Substitutions in a minibinder against a MIP18 family-like protein

The target is a MIP18 family-like domain-containing protein from Planctomycetota, and the sequence used may be one domain of it. The site is a largely nonpolar surface formed by a proline-containing loop, the helix that follows it and a neighbouring strand.

Target sequence: MSDETTPQADPTTTPEATQGPDQEDILTALKAVKDPEIGVNIVDLGLIYAVQTREGEVDVEMTLTTPACPAGPQILGEATQVIESLQGVSKANVKLVMSPPWSPDRMSEDARDELGMF

Starting binder, 69 residues: SRRRRIYRELRRNYRRFARFARKRPSLGYIMLEYIAEGVGEREFFEERRERLSPEELMRALLEYLERNQ

Modelled complex:
């Protein structure tokens, strides 16, 4: 049993009529979720560590800027809802991870520019 | 310390977190596991998650951290 070692991403012709979103679709959807304290979406903040899709389920590993972030409930809830709203998704499994810890170095250049950082 | 900072943030935002845990129990457990690991109390969470709702677990964790300052 080695399904997790199978290369994921080649969306060639699939035998099933229904197919779910790929990893890029999920990341794009997550850009709608912002950290309300910072005002930057969670993808550009570098909070998303991993995205995997399988059979209409989506697994996301992400972090917060601090463990008891006051925006944590909103971010977790919105991320889950956004993914579950995508066509072909039956379940979103969002996991919060401590390692590696988030740092400002994970932000995109656009996010750094928006916040006045270099 | 990190433990004390996380405890203060949890206490400060308790009502918001409790409301969330009540409305979204599965996500409440996810957030509490993350917080518990952050304060070095993963075992506390694991021992109780099968018996307590997320809101009850959050209250228990907060009280435990208060006692074990």
């Amino acid at each position: 049993m080695s399904d997790e070692t199978t290369p994921q991403a080649d969306p060639t012709t699939t035998p099933e009529a229904t197919q779910g979103p790929d990893q890029e679709d999920i990341l794009t959807a997550l850009k709608a979720v912002k950290d309300p304290e910072i005002g930057v979406n969670i993808v550009d903040l570098g909070l998303i560590y991993a995205v995997q899709t399988r059979e209409g389920e989506v697994d996301v590993e992400m972090t917060l800027t601090t463990p008891a972030c006051p925006a944590g409930p909103q971010i977790l809830g919105e991320a889950t809802q956004v993914i579950e709203s995508l066509q072909g998704v039956s379940k979103a499994n969002v996991k919060l991870v401590m390692s590696p810890p988030w740092s400002p170095d994970r932000m995109s250049e656009d996010a750094r520019d928006e916040l006045g950082m270099f | 310390s990190r433990r004390r900072r996380i405890y203060r943030e949890l206490r400060r935002n308790y009502r918001r977190f409790a409301r969330f845990a009540r409305k979204r129990p599965s996500l409440g457990y996810i957030m509490l596991e993350y917080i518990a690991e952050g304060v070095g109390e993963r075992e506390f969470f694991e021992e109780r998650r099968e018996r307590l709702s997320p809101e009850e677990l959050m209250r228990a964790l907060l009280e435990y951290l208060e006692r074990n300052q």

All structures are computed rather than measured, and each reported effect rests on a model's assessment of the predicted interface.

At the start, the binder's first helix lays Ile6, Asn13, Arg16, Phe17 and Phe20 along the target from Pro67 to Leu76. Its second helix sets Leu27, Ile30 and Met31 against the target helix, while binder Tyr34 and Glu37 reach target Met98. Every substitution is in the binder, and each design is compared with the parent sequence, meaning the best design so far.

The first design carries p.Met31Tyr in the second helix, and the predicted effect is positive. Methionine rests on target Pro73, whereas tyrosine covers Gly72 as well, plausibly because a flat ring fits over the backbone that glycine leaves exposed. Elsewhere, binder Arg24 gains a salt bridge to target Glu84, while binder Asn13 and Arg16 loosen their hold on target Pro70. This design becomes the parent sequence.

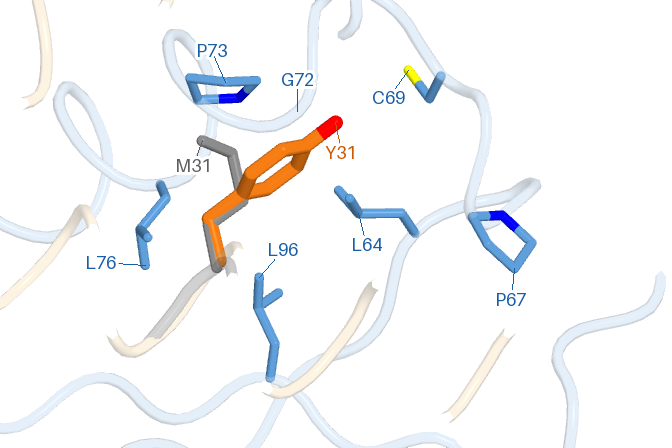
The p.Met31Tyr site, with the old side chain in gray, the new one in orange, and target residues including Gly72, Pro73 and Leu76 in blue. Dashes in these pictures mark polar contacts in a single prediction; a bond that most other predictions lack is treated as absent in the text.

For p.Arg24Gly, in the loop between the two helices, the predicted effect is strongly negative. The salt bridge to target Glu84 disappears, and glycine makes no lasting contact. The lost charge pair is a likely cause, and a more flexible loop may add to the cost.

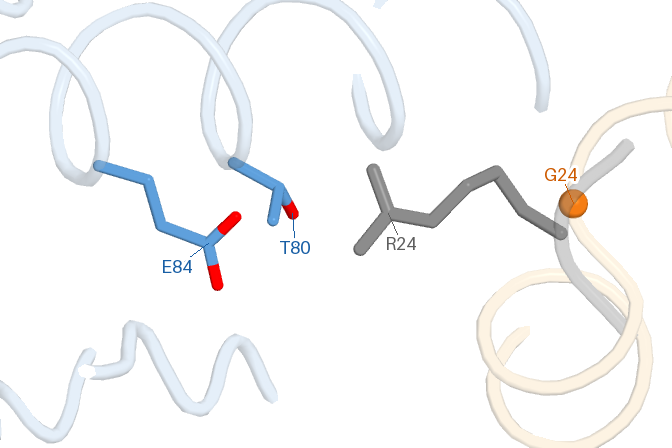
The p.Arg24Gly site beside target Thr80 and Glu84.

Combining p.Met31Tyr's reversal with another second-helix change gives p.Tyr31Met + p.Gly38Ala, whose predicted effect is strongly negative. Methionine touches target Gly72, Pro73 and Leu76, and alanine meets target Pro67 and Met98 where glycine only grazed Met98. However, binder Arg24 loses its salt bridge. The added nonpolar contact apparently does not compensate, and alanine's own effect is not isolated.

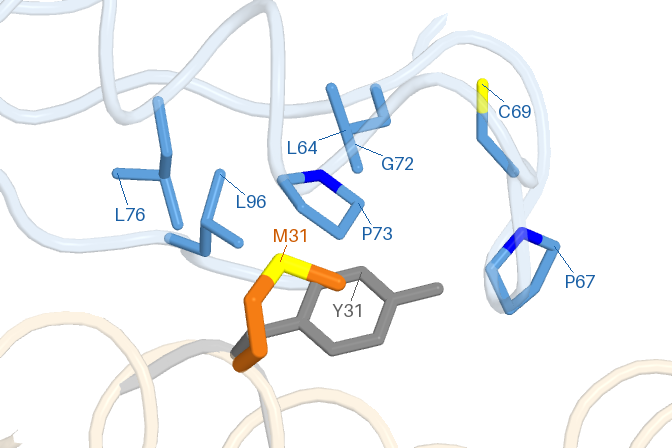
The p.Tyr31Met site among target Gly72, Pro73, Leu76 and Leu96.

With p.Glu37Thr in the second helix, the predicted effect is negative. Both side chains lie against target Met98, so the contacts do not explain the result. Threonine's branching near the backbone may suit the helix poorly.

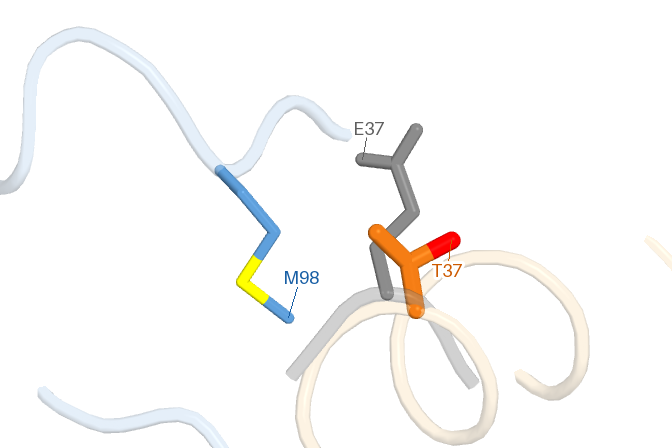
The p.Glu37Thr site next to target Met98.

The loop substitution p.Arg24Gln has a negative predicted effect. Glutamine is long and polar but uncharged, and no stable contact replaces the salt bridge to target Glu84. Together with the larger penalty for glycine, this suggests that the charge matters and that removing the side chain costs something more.

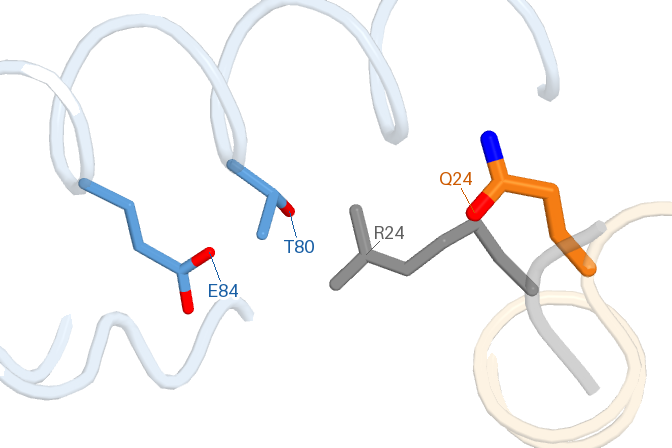
The p.Arg24Gln site with target Thr80 and Glu84.

In the first helix, p.Phe17Val gives a negative predicted effect. Either residue only skims target Pro73, and binder Arg16 and Phe20 actually gain contacts with target Pro70 and Leu76, respectively. The interface thus offers no clear explanation, though the ring may help support the binder's own fold.

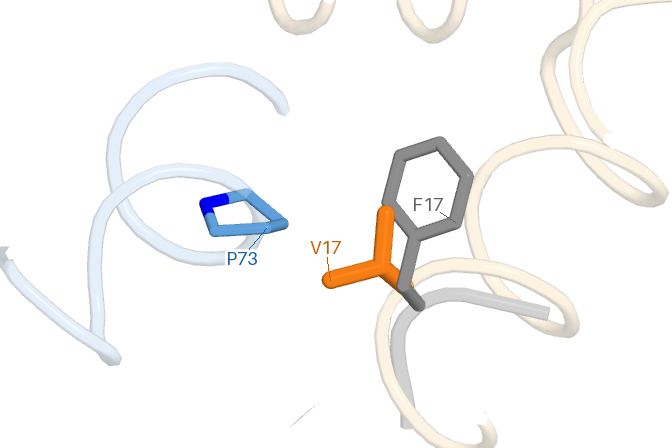
The p.Phe17Val site near target Pro73.

For p.Glu9Tyr + p.Arg24Gly, in the first helix and the loop, the predicted effect is strongly negative. In the parent sequence, Glu9 lies against target Ala68 and Arg24 pairs with target Glu84, but the new design cannot be placed reliably on the target. Since p.Arg24Gly is already costly alone, the tyrosine's share is unknown.

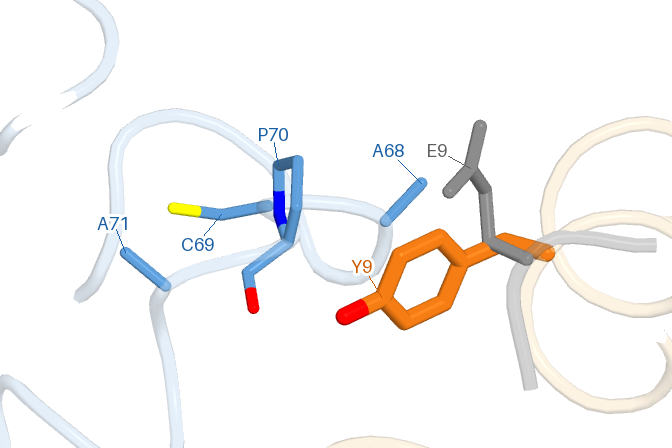
The p.Glu9Tyr site by target Ala68, Cys69, Pro70 and Ala71.

The first-helix pair p.Asn13Thr + p.Phe20Met has a positive predicted effect. Asparagine hardly reaches target Pro70, whereas threonine sits against both Pro70 and Pro73, its methyl group a reasonable match for proline rings. Flexible methionine keeps phenylalanine's contact with target Pro73 and extends to Leu76. Binder Arg16 now hydrogen bonds to the backbone of target Pro70, touches target Ala71 and forms a salt bridge with target Glu37. Meanwhile, binder Ile6 leaves target Ala68, and the binder's own Glu37 leaves target Met98. This comparison cannot divide the credit, and both substitutions enter the parent sequence.

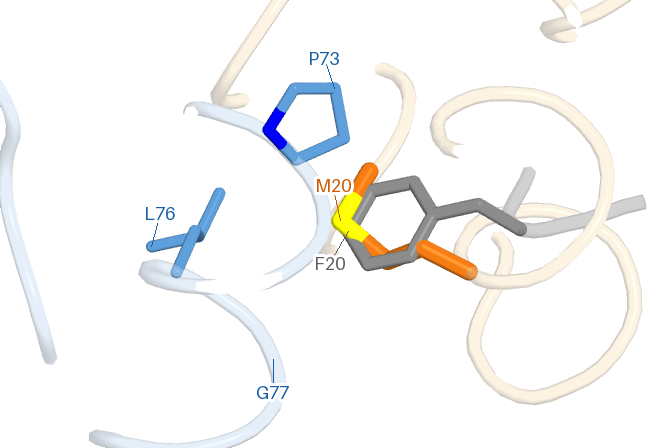
The p.Phe20Met site with target Pro73, Leu76 and Gly77.

With p.Leu10Ile + p.Leu27Thr, one in each of these helices, the predicted effect is strongly negative. Position 10 remains at the fringe of target Ala68. Leu27 spans target Leu76 and Thr80, but the shorter, more polar threonine reaches only Leu76, which binder Met20 no longer touches. Thinner nonpolar cover of the target helix may be responsible, although neither substitution is tested alone.

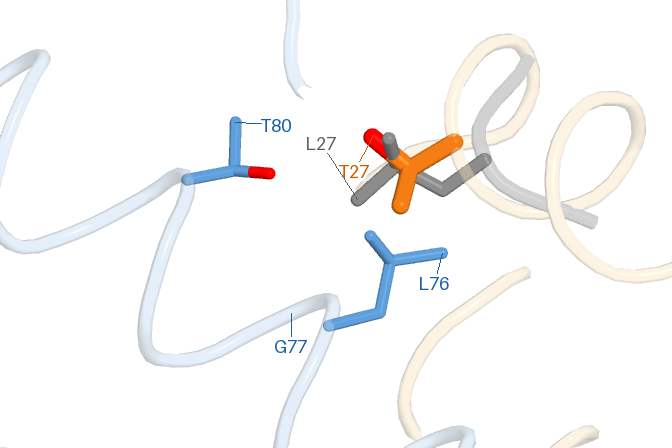
The p.Leu27Thr site facing target Leu76, Gly77 and Thr80.

The predicted effect of p.Glu37Gln, in the second helix, is positive. Neither side chain holds a steady contact with the target, and binder Arg16 loses its salt bridge to target Glu37, so the contacts leave the gain unexplained. Glutamine may help by removing a negative charge near an acidic target while suiting a helix better than the threonine tried earlier. It is carried into the parent sequence.

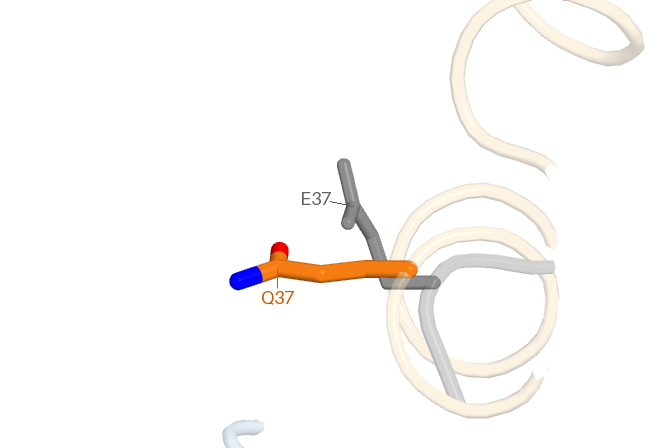
The p.Glu37Gln site, with no target residue close enough to be drawn.

Reverting a first-helix position with p.Thr13Asn has a strongly negative predicted effect. Asparagine keeps target Pro70 and hydrogen bonds to the backbone of target Cys69, but gives up Pro73. Contacts near the binder's N terminus also go: Ile6 leaves target Met98, and Glu9 loses its hydrogen bonds to target Thr66 and the Ala68 backbone. Threonine's fit across the prolines seems to seat this helix better than the new hydrogen bond does.

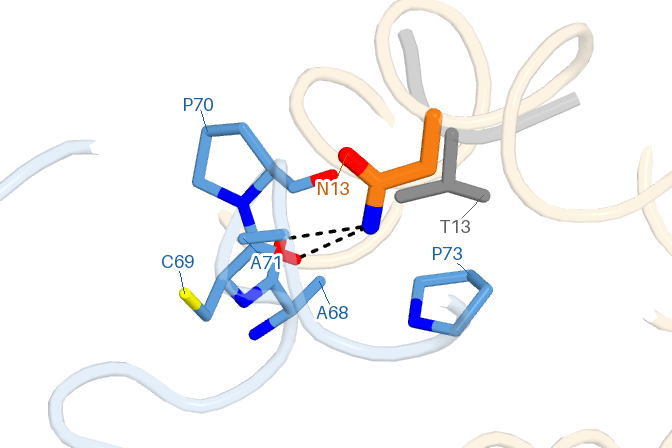
The p.Thr13Asn site with target Cys69, Pro70 and Pro73.

For p.Thr13Asn + p.Arg16Ile, both in the first helix, the predicted effect is strongly negative. Asparagine again loses target Pro73. Isoleucine touches that proline but forfeits arginine's contacts with target Pro70 and Ala71, and the same N-terminal contacts are lost. The reversion alone could account for this outcome.

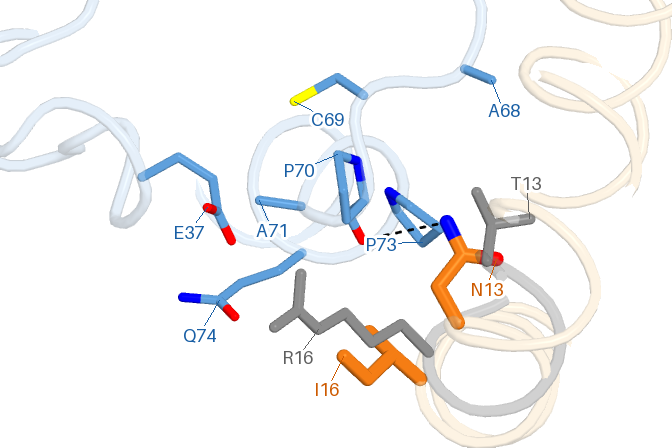
The p.Thr13Asn + p.Arg16Ile sites with target Glu37, Pro70, Ala71 and Pro73.

On its own, p.Arg16Ile also has a strongly negative predicted effect. Isoleucine rests on target Pro73 and Gln74, but its side chain cannot replace arginine's hydrogen bond to the target Pro70 backbone. The N-terminal contacts disappear here too. Position 16 appears to need a long hydrogen bond donor more than nonpolar bulk.

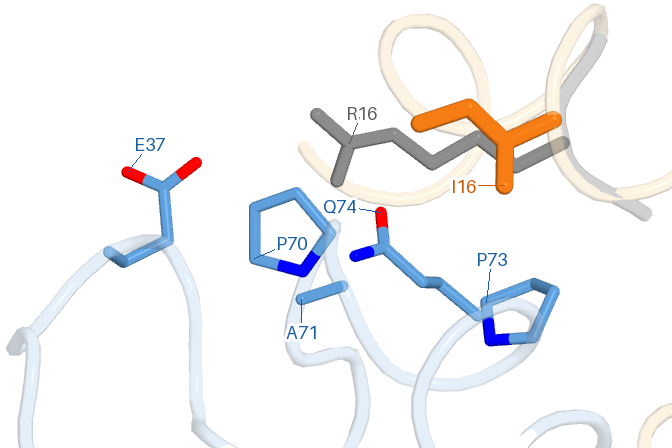
The p.Arg16Ile site with target Pro70, Ala71, Pro73 and Gln74.

A design changing both helices, p.Arg16Gln + p.Ile30Tyr, gives a strongly negative predicted effect. Glutamine touches target Pro73 and misses the Pro70 backbone, perhaps for lack of reach. Tyrosine lies against target Val94 and Lys95, whereas isoleucine only brushed Leu76 and Val94. The N-terminal contacts are again lost, and the penalty cannot be assigned to either substitution.

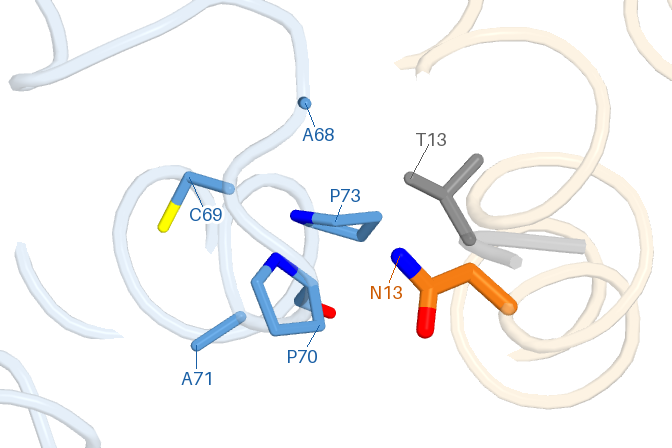
The p.Thr13Asn site with target Ala68, Pro70 and Pro73.

That paragraph's design comes just after p.Thr13Asn + p.Ile30Val in the order tested, and for this earlier pair, made from the same parent sequence, the predicted effect is also strongly negative. Valine in the second helix settles against target Leu76, Lys95 and Leu96, and binder Ile35 gains target Pro67. Asparagine hydrogen bonds to the target Pro70 backbone but loses Pro73, and the N-terminal contacts go. Closer contact from position 30 thus rescues neither pair.

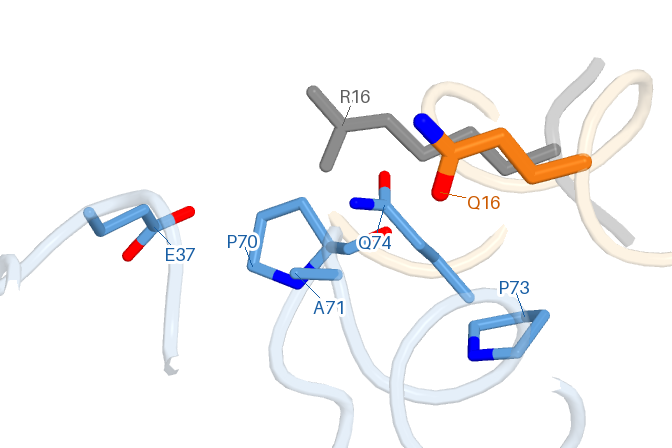
The p.Arg16Gln site with target Pro70, Ala71, Pro73 and Gln74.

With p.Met20Phe + p.Ile30Val, in the first and second helices, the predicted effect is strongly negative. Phenylalanine keeps target Pro73 but loses Leu76, while valine meets target Leu76 and Leu96. Binder Ile6 and Glu9 exchange their N-terminal contacts described above for touches on target Ala68 and Pro70. A rigid ring may follow this surface less well than methionine, but valine's part is not separated.

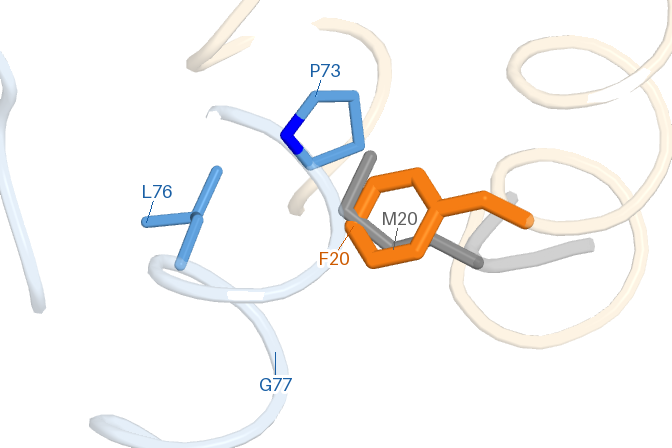
The p.Met20Phe site beside target Pro73, Leu76 and Gly77.

The single second-helix reversion p.Tyr31Met has a strongly negative predicted effect. Tyrosine in the parent sequence spans target Gly72, Pro73 and Leu96, and with methionine no dependable binding arrangement emerges. This supports the inference that the ring anchors the binder between the target's helix and strand.

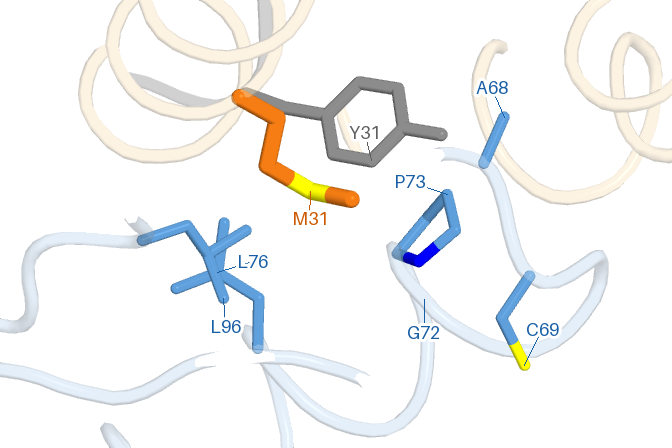
The p.Tyr31Met variant laid onto the parent's pose, with target Gly72, Pro73, Leu76 and Leu96.

For p.Leu10Phe + p.Thr13Asn, in the first helix, the predicted effect is strongly negative. Phenylalanine, like leucine, scarcely reaches target Ala68. Asparagine hydrogen bonds to that residue's backbone, but its contact with target Pro73 and the N-terminal contacts are missing. The pattern resembles p.Thr13Asn alone and says little about phenylalanine.

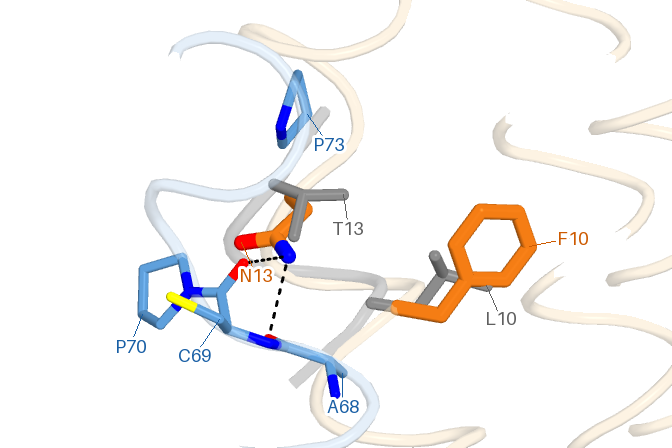
The p.Leu10Phe + p.Thr13Asn sites with target Ala68, Cys69, Pro70 and Pro73.

The best design overall is p.Asn13Thr + p.Phe20Met + p.Met31Tyr + p.Glu37Gln. Relative to the start, the predicted effect is strongly positive, and the interface is modelled with confidence.

Final binder: SRRRRIYRELRRTYRRFARMARKRPSLGYIYLEYIAQGVGEREFFEERRERLSPEELMRALLEYLERNQ

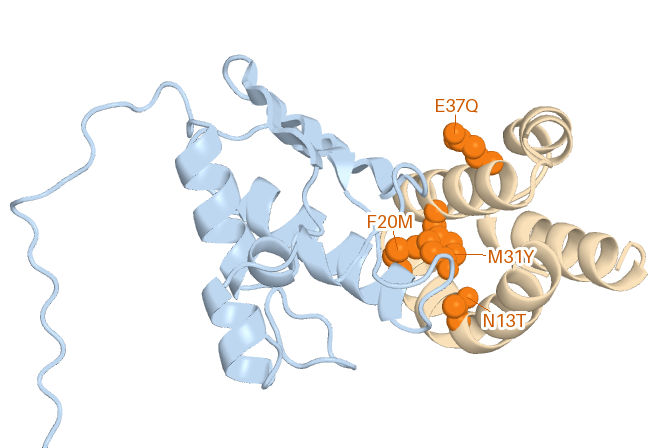
The final complex, with the target in pale blue, the binder in pale orange, and side chains that differ from the start as orange spheres.

The predictions favor a binder that closely covers target Pro70, Gly72, Pro73 and Leu76, with polar contacts at the edges. The clearest preferences are for tyrosine's ring at binder position 31, threonine across the prolines at 13, arginine reaching the target Pro70 backbone at 16, and a positive charge facing target Glu84 at 24. Long nonpolar side chains at binder positions 20 and 27 also appear favored, on evidence from paired substitutions. Binder Phe17 and Gln37 are preferred for reasons the contacts do not show. Binder Ile6, Glu9, Tyr34 and Ile35 complete the modelled interface along the target loop and strand, but none is tested alone. The predictions disfavor methionine at 31, asparagine at 13, shorter uncharged residues in place of either arginine, valine at 17 and threonine at 37, even when such changes bring new contacts.